Nanobody substitutions against ribosomal protein bS16

The target is bacterial small ribosomal subunit protein bS16: MVVIRLSRGGAKDRPFYNVVVTDSRNRRDGRFIERVGFYDPSAKEGAEGVRFKLDRVNHWVGVGAQVSDTVARLLKGYKPAAA

The starting nanobody, numbered sequentially along its chain, is: QVQLVESGGGSVQAGGSLRLSCAASGNTDRVYGMGWFRQGPGKEREGVASILTVLDRTYYTDSVKGRFTISQDNAKNTIYLQMNSLKPEDTAMYFCAGLRKLNIRALRVEAMAYWGRGTQVTVSS

Computed backbone of the complex, before any changes:
């Protein structure tokens, strides 16, 4: 099953997440098919803390990928720079 | 605790138009899509049109394609259904529904977590 979920990276005290498309049977932080964004919880005010490649996310959802609750919540709050 | 309130139903002659509205309130943070379902006399509830609001992705059942248009106003947590070229077969109670999970089964009754009380649409010949 294909899922869009967070994959943890970053330093021990400074977590950073890639938004990845992966097989749900893969380990969370292992192999993935495509990176479609990021979430940086440590981003400073004014800096870009969340980004999605919305065209790629829409593609994978359209072919049946499931979206983790955490990624769905980030998507709901996401406002790209251009309308 | 999500409340969905439909409005805009009524009676119209065949060929006419109606516009339905559905406003969501309460804990809408995890409502990732909304849609319209309908139930005619003696029939099961069926999906009509849905939108994954976070992705602006729309779905329509075949019998309404080209006649009905779903749209959204995210600032108001509201979706609309513009129903044109109405037929007597469109007569039904129309329900607003909400998705708690982001998935493509947006026209499936089983995928909906929240339901409105419905608004009646009656199309006379």
């Amino acid at each position: 099953m294909v899922v869009i979920r967070l994959s943890r990276g970053g330093a021990k005290d400074r977590p950073f997440y890639n938004v990845v498309v992966t097989d749900s049977r893969n380990r969370r932080d292992g192999r993935f098919i495509e990176r479609v964004g990021f979430y940086d919880p440590s981003a400073k005010e004014g800096a870009e803390g969340v980004r999605f490649k919305l065209d790629r996310v829409n593609h994978w959802v359209g072919v049946g990928a499931q979206v983790s609750d955490t990624v769905a919540r980030l998507l709901k709050g996401y406002k790209p720079a251009a309308a | 605790q999500v409340q969905l309130v439909e409005s805009g139903g009524g009676s119209v002659q065949a060929g006419g138009s109606l516009r339905l509205s559905c406003a969501a309130s309460g804990n809408t943070d995890r409502v990732y899509g909304m849609g319209w379902f309908r139930q005619g006399p003696g029939k099961e509830r069926e999906g009509v049109a849905s939108i994954l609001t976070v992705l602006d992705r729309t779905y329509y059942t075949d019998s309404v394609k080209g006649r009905f248009t779903i749209s959204q106003d995210n600032a108001k947590n509201t979706i609309y259904l513009q129903m044109n070229s109405l037929k007597p077969e469109d007569t039904a109670m129309y329900f607003c529904a909400g998705l708690r999970k982001l998935n493509i089964r947006a026209l499936r009754v089983e995928a909906m977590a929240y339901w409105g009380r419905g608004t009646q649409v009656t199309v006379s010949s």

All structures and outcomes described here are predicted by a model, and none is measured in an experiment.

Trial 1. What does L55I + L102V do to the starting binder?

Prediction: Predicted affinity increases, and this variant becomes the template, the design on which further substitutions are made. In CDR2, Ile55 keeps leucine's backbone hydrogen bond to target Asn58 and its contacts with Val61 and Leu75, and adds packing against Asn58. In CDR3, Val102 stays on target Val67 but trades Ala72 for Val61. Beta-branched side chains may fit this hydrophobic patch more closely, though neither substitution is tested alone.

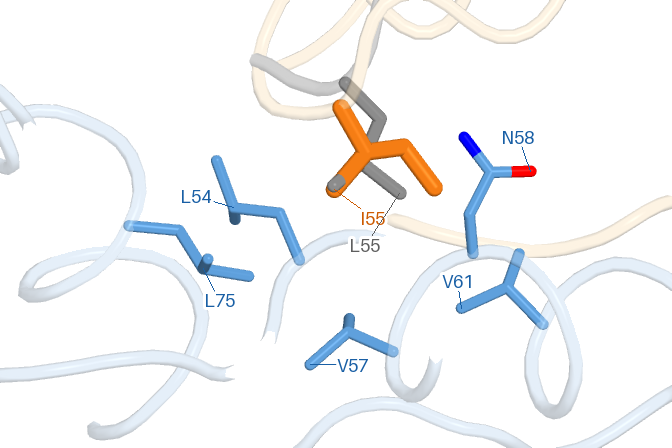
L55I near target Asn58, Val61 and Leu75, with the old side chain gray, the new one orange and target residues blue. Throughout, dashed lines are the polar contacts of just the one model drawn; a bond that most other predictions lack is treated as absent in the text.

Trial 2. How does Y32I + V54L + R57K compare with the template?

Prediction: It is a large predicted loss, with no reliable placement on the target. In the template, CDR1 Tyr32 hydrogen-bonds to target Asp69 and lies against Ala72, Arg73 and Lys76. Binder Val54 rests on target Leu75 and Lys76, while binder Arg57 hydrogen-bonds to target Asn58. All three sites change together, so the blame cannot be divided.

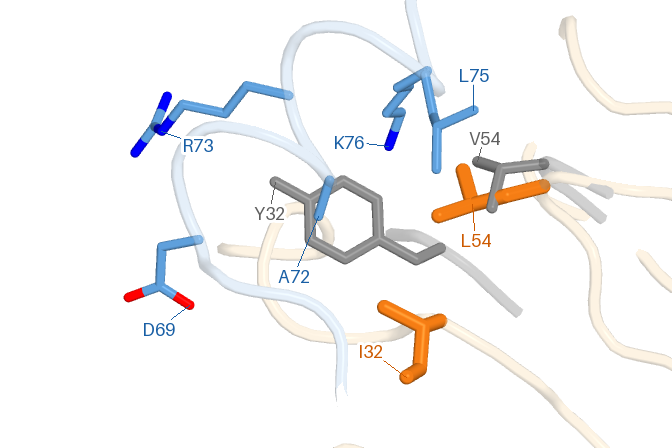
V54L and Y32I beside target Asp69, Ala72, Arg73, Leu75 and Lys76.

Trial 3. What follows from A113D alone?

Prediction: It is predicted to be tolerated, with essentially no change, and the template stays as it is. Neither alanine nor aspartate at this CDR3 position keeps up a contact with the target, which probably explains why the added charge matters so little.

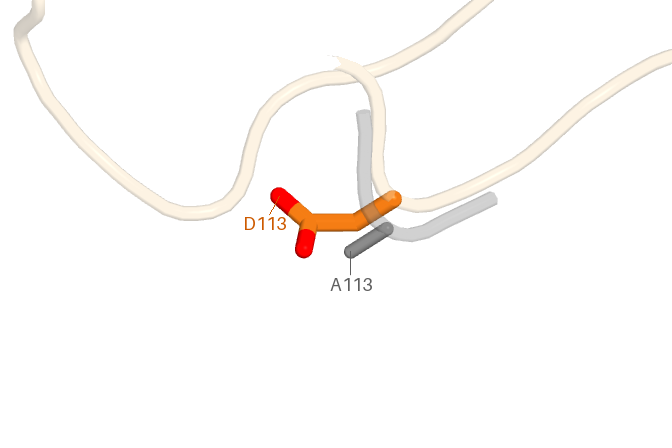
A113D, with no target residue near enough to be drawn.

Trial 4. How does the binder fare with Y59L + V102A?

Prediction: By the model, it is far less likely to bind, and no dependable complex emerges. Binder Tyr59 only grazes target Val61, whereas binder Val102 sits against both Val61 and Val67. Alanine may be too small to cover that patch, although an effect of Leu59 cannot be excluded.

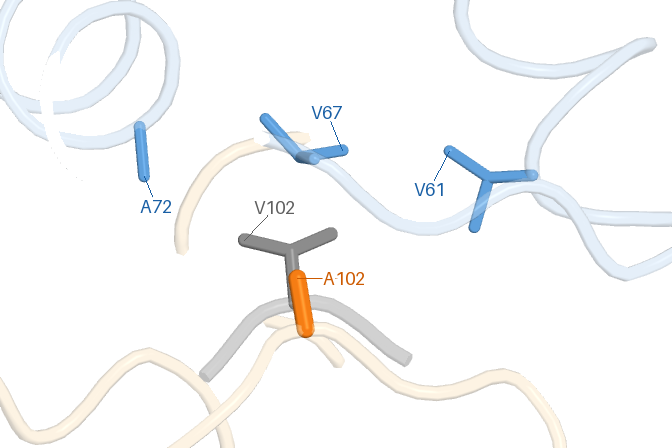
V102A near target Val61, Val67 and Ala72.

Trial 5. What is the effect of T28R + V54R + N103T?

Prediction: Predicted affinity decreases sharply, and the binder's position becomes uncertain. In the template, Thr28 makes a backbone hydrogen bond to target Lys76, Val54 contacts target Leu75 and Lys76, and Asn103 brushes target Gln66. Two long, positive arginines near Lys76 could bring both crowding and repulsion, but this trial isolates neither.

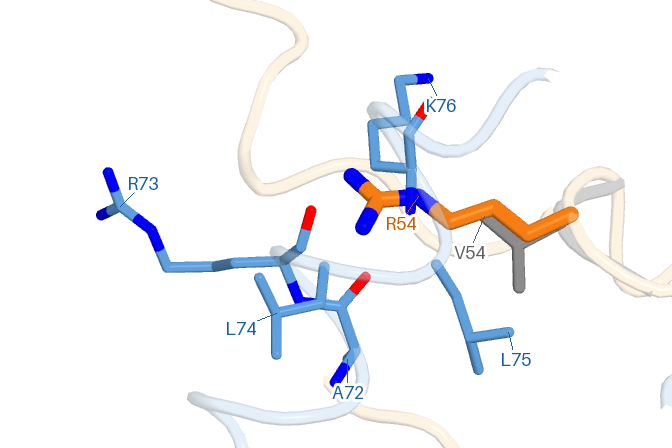
V54R laid onto the earlier design's pose, near target Ala72, Arg73, Leu75 and Lys76.

Trial 6. What happens with D29K + N103T + A113D?

Prediction: The combination is a predicted gain and becomes the template. Binder Lys29, like the aspartate before it, only skims target Lys76. Binder Thr103 gives up a faint contact with target Gln66, and Asp113 has no lasting partner. Since A113D alone is neutral, the other two substitutions are the likelier source, but the contacts do not explain the gain.

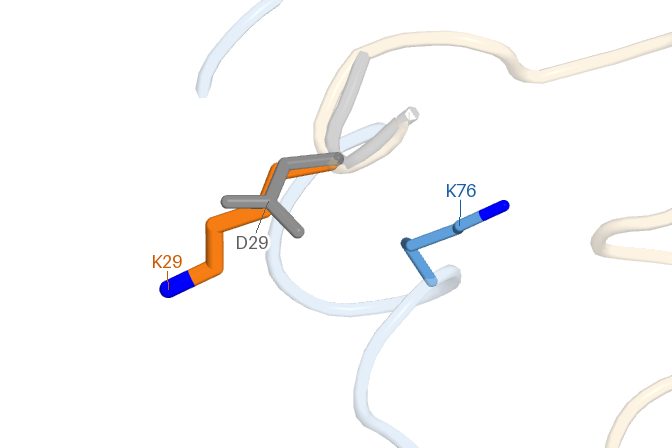
D29K beside target Lys76.

Trial 7. How does the template respond to V31W + V102L?

Prediction: The pair is predicted to be severely damaging, and the model settles on no trustworthy arrangement. Binder Val31 makes a backbone hydrogen bond to target Lys76, and a bulky tryptophan might distort this part of CDR1. Leucine also lengthens the binder side chain facing target Val61 and Val67, so either substitution could contribute.

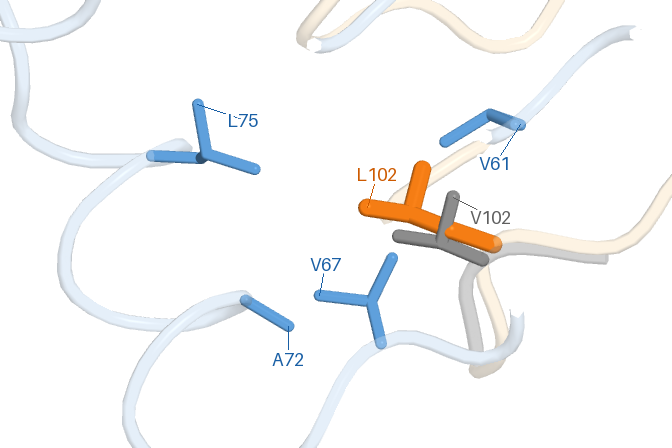
V102L near target Val61, Val67, Ala72 and Leu75.

Trial 8. What does Y32M + D56S + R57G do?

Prediction: The variant is predicted to bind far worse. Binder Met32 still touches target Ala72 and Lys76 but lacks tyrosine's hydrogen bond to Asp69 and its packing against Arg73. Binder Gly57 loses arginine's hydrogen bonds to target Asn58, which it and Ser56 merely brush. Elsewhere, the salt bridge from binder Arg30 to target Asp69 disappears, as does the contact of binder Ile104 with target Gly64. Losing polar anchors on both target helices plausibly accounts for the drop.

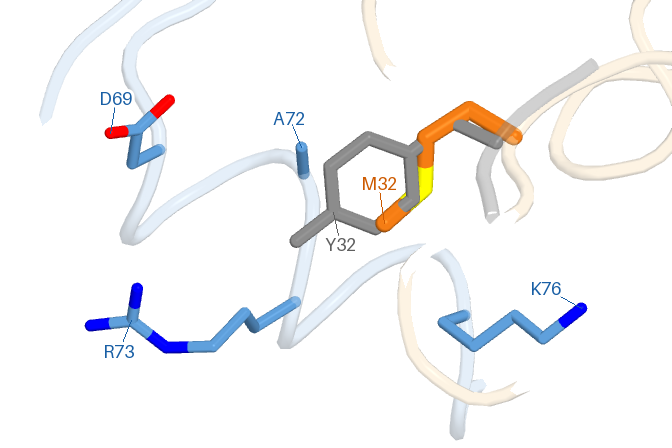
Y32M beside target Asp69, Ala72, Arg73 and Lys76.

Trial 9. What comes of I55L + V102L?

Prediction: Restoring the two starting leucines gives a large predicted loss. Binder Leu55 keeps the backbone hydrogen bond to target Asn58 and the contact with Val61, but no longer packs against Asn58 or Leu75. Binder Leu102 exchanges target Val61 for Ala72, and binder Val54 also loses target Leu75. Together with trial 1, this suggests that Ile55 and Val102, as a pair, seat the binder better on the hydrophobic patch.

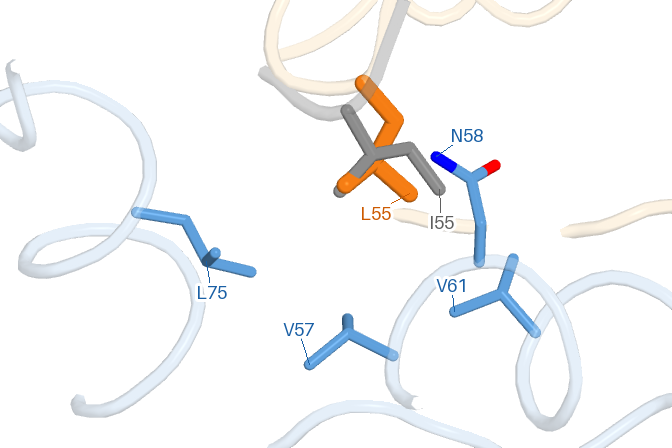
I55L near target Val57, Asn58, Val61 and Leu75.

Trial 10. What is the effect of Y59I by itself?

Prediction: It is predicted to be advantageous and enters the template. In CDR2, Tyr59 makes only glancing contact with target Val61, and Ile59 has no persistent target contact. Binder Arg57 loses a hydrogen bond to target Asn58 while keeping the one to its backbone, and binder Ile104 leaves target Gly64. These changes do not explain the gain, which may be indirect.

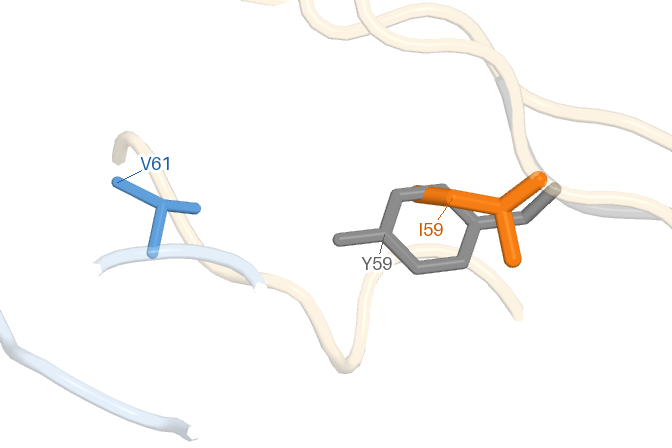
Y59I beside target Val61.

Trial 11. How does Y32D alone compare with the template?

Prediction: Predicted affinity decreases steeply, and no credible binding position remains. Aspartate removes the binder's aromatic ring from target Ala72, Arg73 and Lys76, and puts a negative charge near target Asp69, tyrosine's hydrogen-bond partner. The nearby positive residues apparently cannot compensate. This single substitution shows directly that Tyr32 matters to the modelled interface.

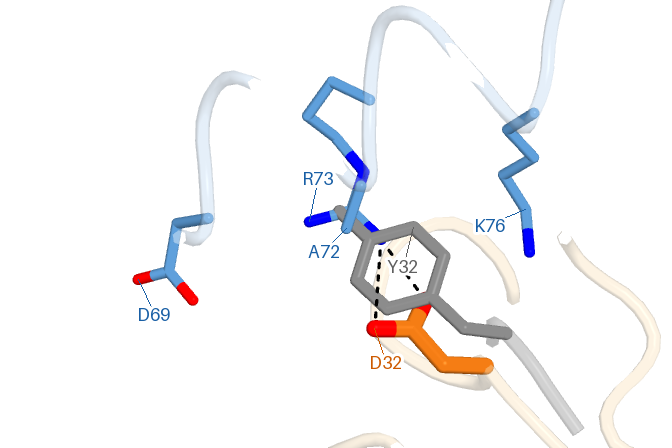
Y32D near target Asp69, Ala72, Arg73 and Lys76.

Trial 12. What happens with R30N + Y32K + V54L?

Prediction: The model finds this variant much less likely to bind and cannot place it with confidence. Asparagine cannot reproduce the salt bridge from binder Arg30 to target Asp69, although it removes a positive charge close to target Arg73. Binder Lys32 replaces the ring with a positive charge beside target Arg73 and Lys76, while Leu54 adds bulk by target Leu75. Any of these could contribute.

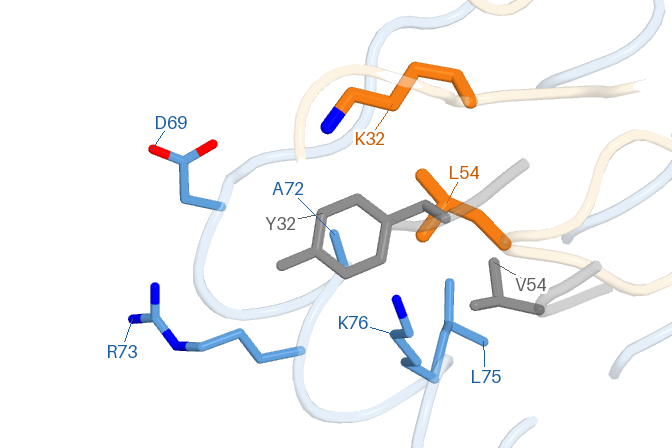
V54L and Y32K near target Asp69, Ala72, Arg73, Leu75 and Lys76.

Trial 13. How does the binder fare with Y32G + V54L?

Prediction: It is predicted to bind much worse, again without a well-defined complex. Glycine leaves binder position 32 with no side chain to reach target Asp69 or lie along its helix. That may be reason enough. V54L only ever appears alongside a Tyr32 substitution, so its own effect at target Leu75 and Lys76 is unknown.

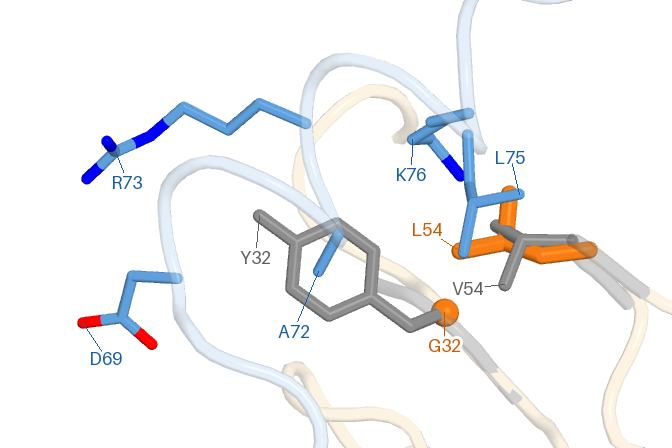
V54L and Y32G beside target Asp69, Ala72, Arg73, Leu75 and Lys76.

Trial 14. What follows from Y32W + R57D + V102Y?

Prediction: The result is a large predicted loss, and the binder sits differently on the target. Binder Trp32 moves to target Val57 and Val61 and hydrogen-bonds to Asn58. Binder Asp57 leaves target Asn58 for Lys76 and the backbone of Gly77. Binder Tyr102 lies against target Leu54, Leu75 and Tyr78 and forms new hydrogen bonds. The larger rings and reversed charge may not fit the original arrangement, and the new contacts apparently do not make up for it.

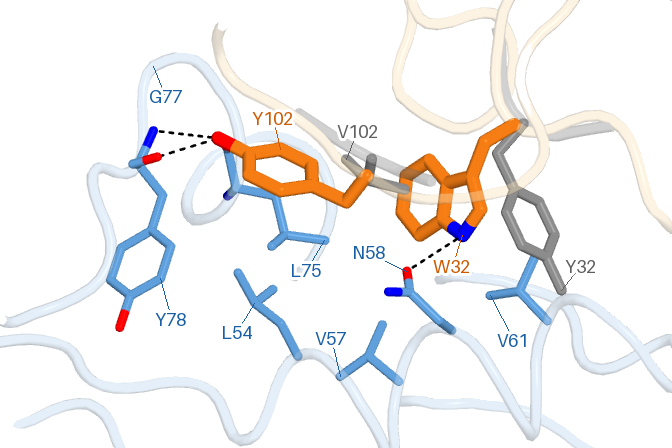
V102Y and Y32W, with the old binder laid onto the new pose, near target Leu54, Asn58, Val61, Leu75 and Tyr78.

Trial 15. What does V102L + I104R do?

Prediction: Predicted affinity decreases. Binder Leu102 again contacts target Val67 and Ala72 at the expense of Val61. Where binder Ile104 rests on target Gly62, Arg104 hydrogen-bonds to that residue's backbone and lies against Val63 and Gly64. Binder Arg57 also regains a hydrogen bond to target Asn58. Every trial containing V102L is a predicted loss, which casts suspicion on leucine, but none tests it alone.

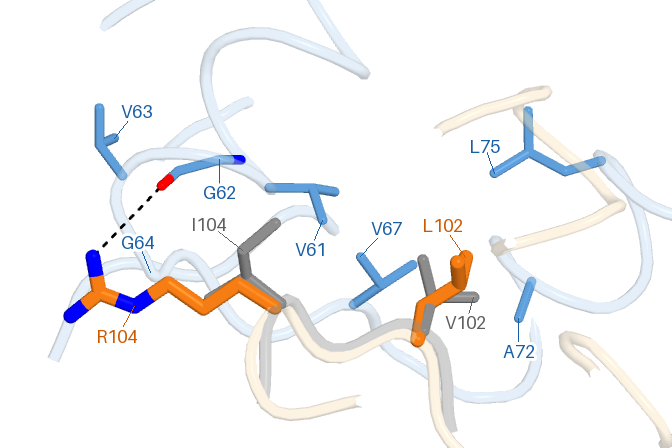
V102L and I104R near target Val61, Gly62, Val63, Gly64, Val67 and Ala72.

Trial 16. What is the effect of K29R + T103G?

Prediction: The pair is predicted to be damaging. Binder Arg29 skims target Lys76 just as lysine does, and Gly103 picks up only a faint contact with target Val61. Binder Arg57 gains a hydrogen bond to target Asn58 but stops packing against it, and binder Ile104 regains target Gly64. These mixed changes offer no clear explanation, though glycine might loosen CDR3.

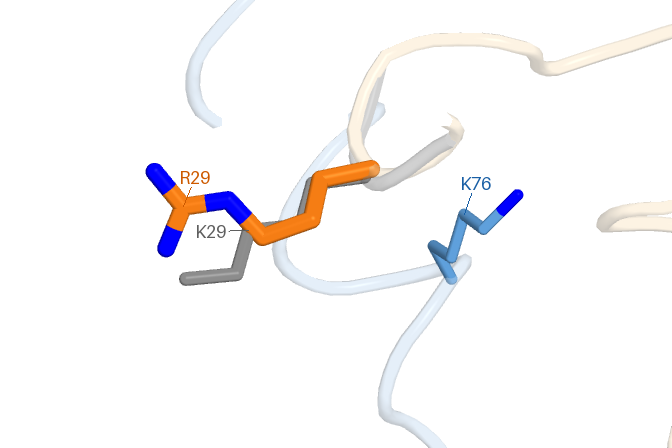
K29R beside target Lys76.

The best design overall is the template from trial 10, which carries D29K + L55I + Y59I + L102V + N103T + A113D and is predicted to bind far better than the starting nanobody.

Its sequence is: QVQLVESGGGSVQAGGSLRLSCAASGNTKRVYGMGWFRQGPGKEREGVASILTVIDRTIYTDSVKGRFTISQDNAKNTIYLQMNSLKPEDTAMYFCAGLRKVTIRALRVEAMDYWGRGTQVTVSS

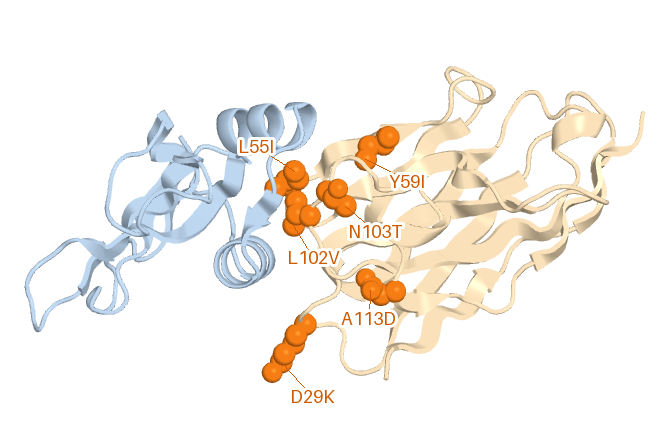
The whole final complex, with the target pale blue, the binder pale orange and side chains that differ from the start as orange spheres.

In this confidently modelled interface, the predictions favor tyrosine at binder position 32, with its ring along target Ala72, Arg73 and Lys76 and a hydrogen bond to Asp69. Around it, binder Arg30 forms a salt bridge with target Asp69, while binder Thr28 and Val31 make backbone hydrogen bonds to target Lys76.

For the target's hydrophobic patch of Val61, Val67 and Leu75, the predictions favor compact, beta-branched side chains, namely binder Ile55 and Val102 together, alongside the retained Val54. At its edge, binder Arg57 hydrogen-bonds to the backbone of target Asn58, and binder Ile104 rests on target Gly62. Binder Ile59 and the combination of Lys29, Thr103 and Asp113 are also favored, despite little direct contact.

The predictions argue against replacing binder Tyr32 or returning positions 55 and 102 to leucine together. With less certainty, because the substitutions come in groups, they also disfavor shrinking or enlarging binder Val102, replacing Arg30 or Arg57, and adding bulk or positive charge at binder positions 28, 31 and 54, next to target Lys76.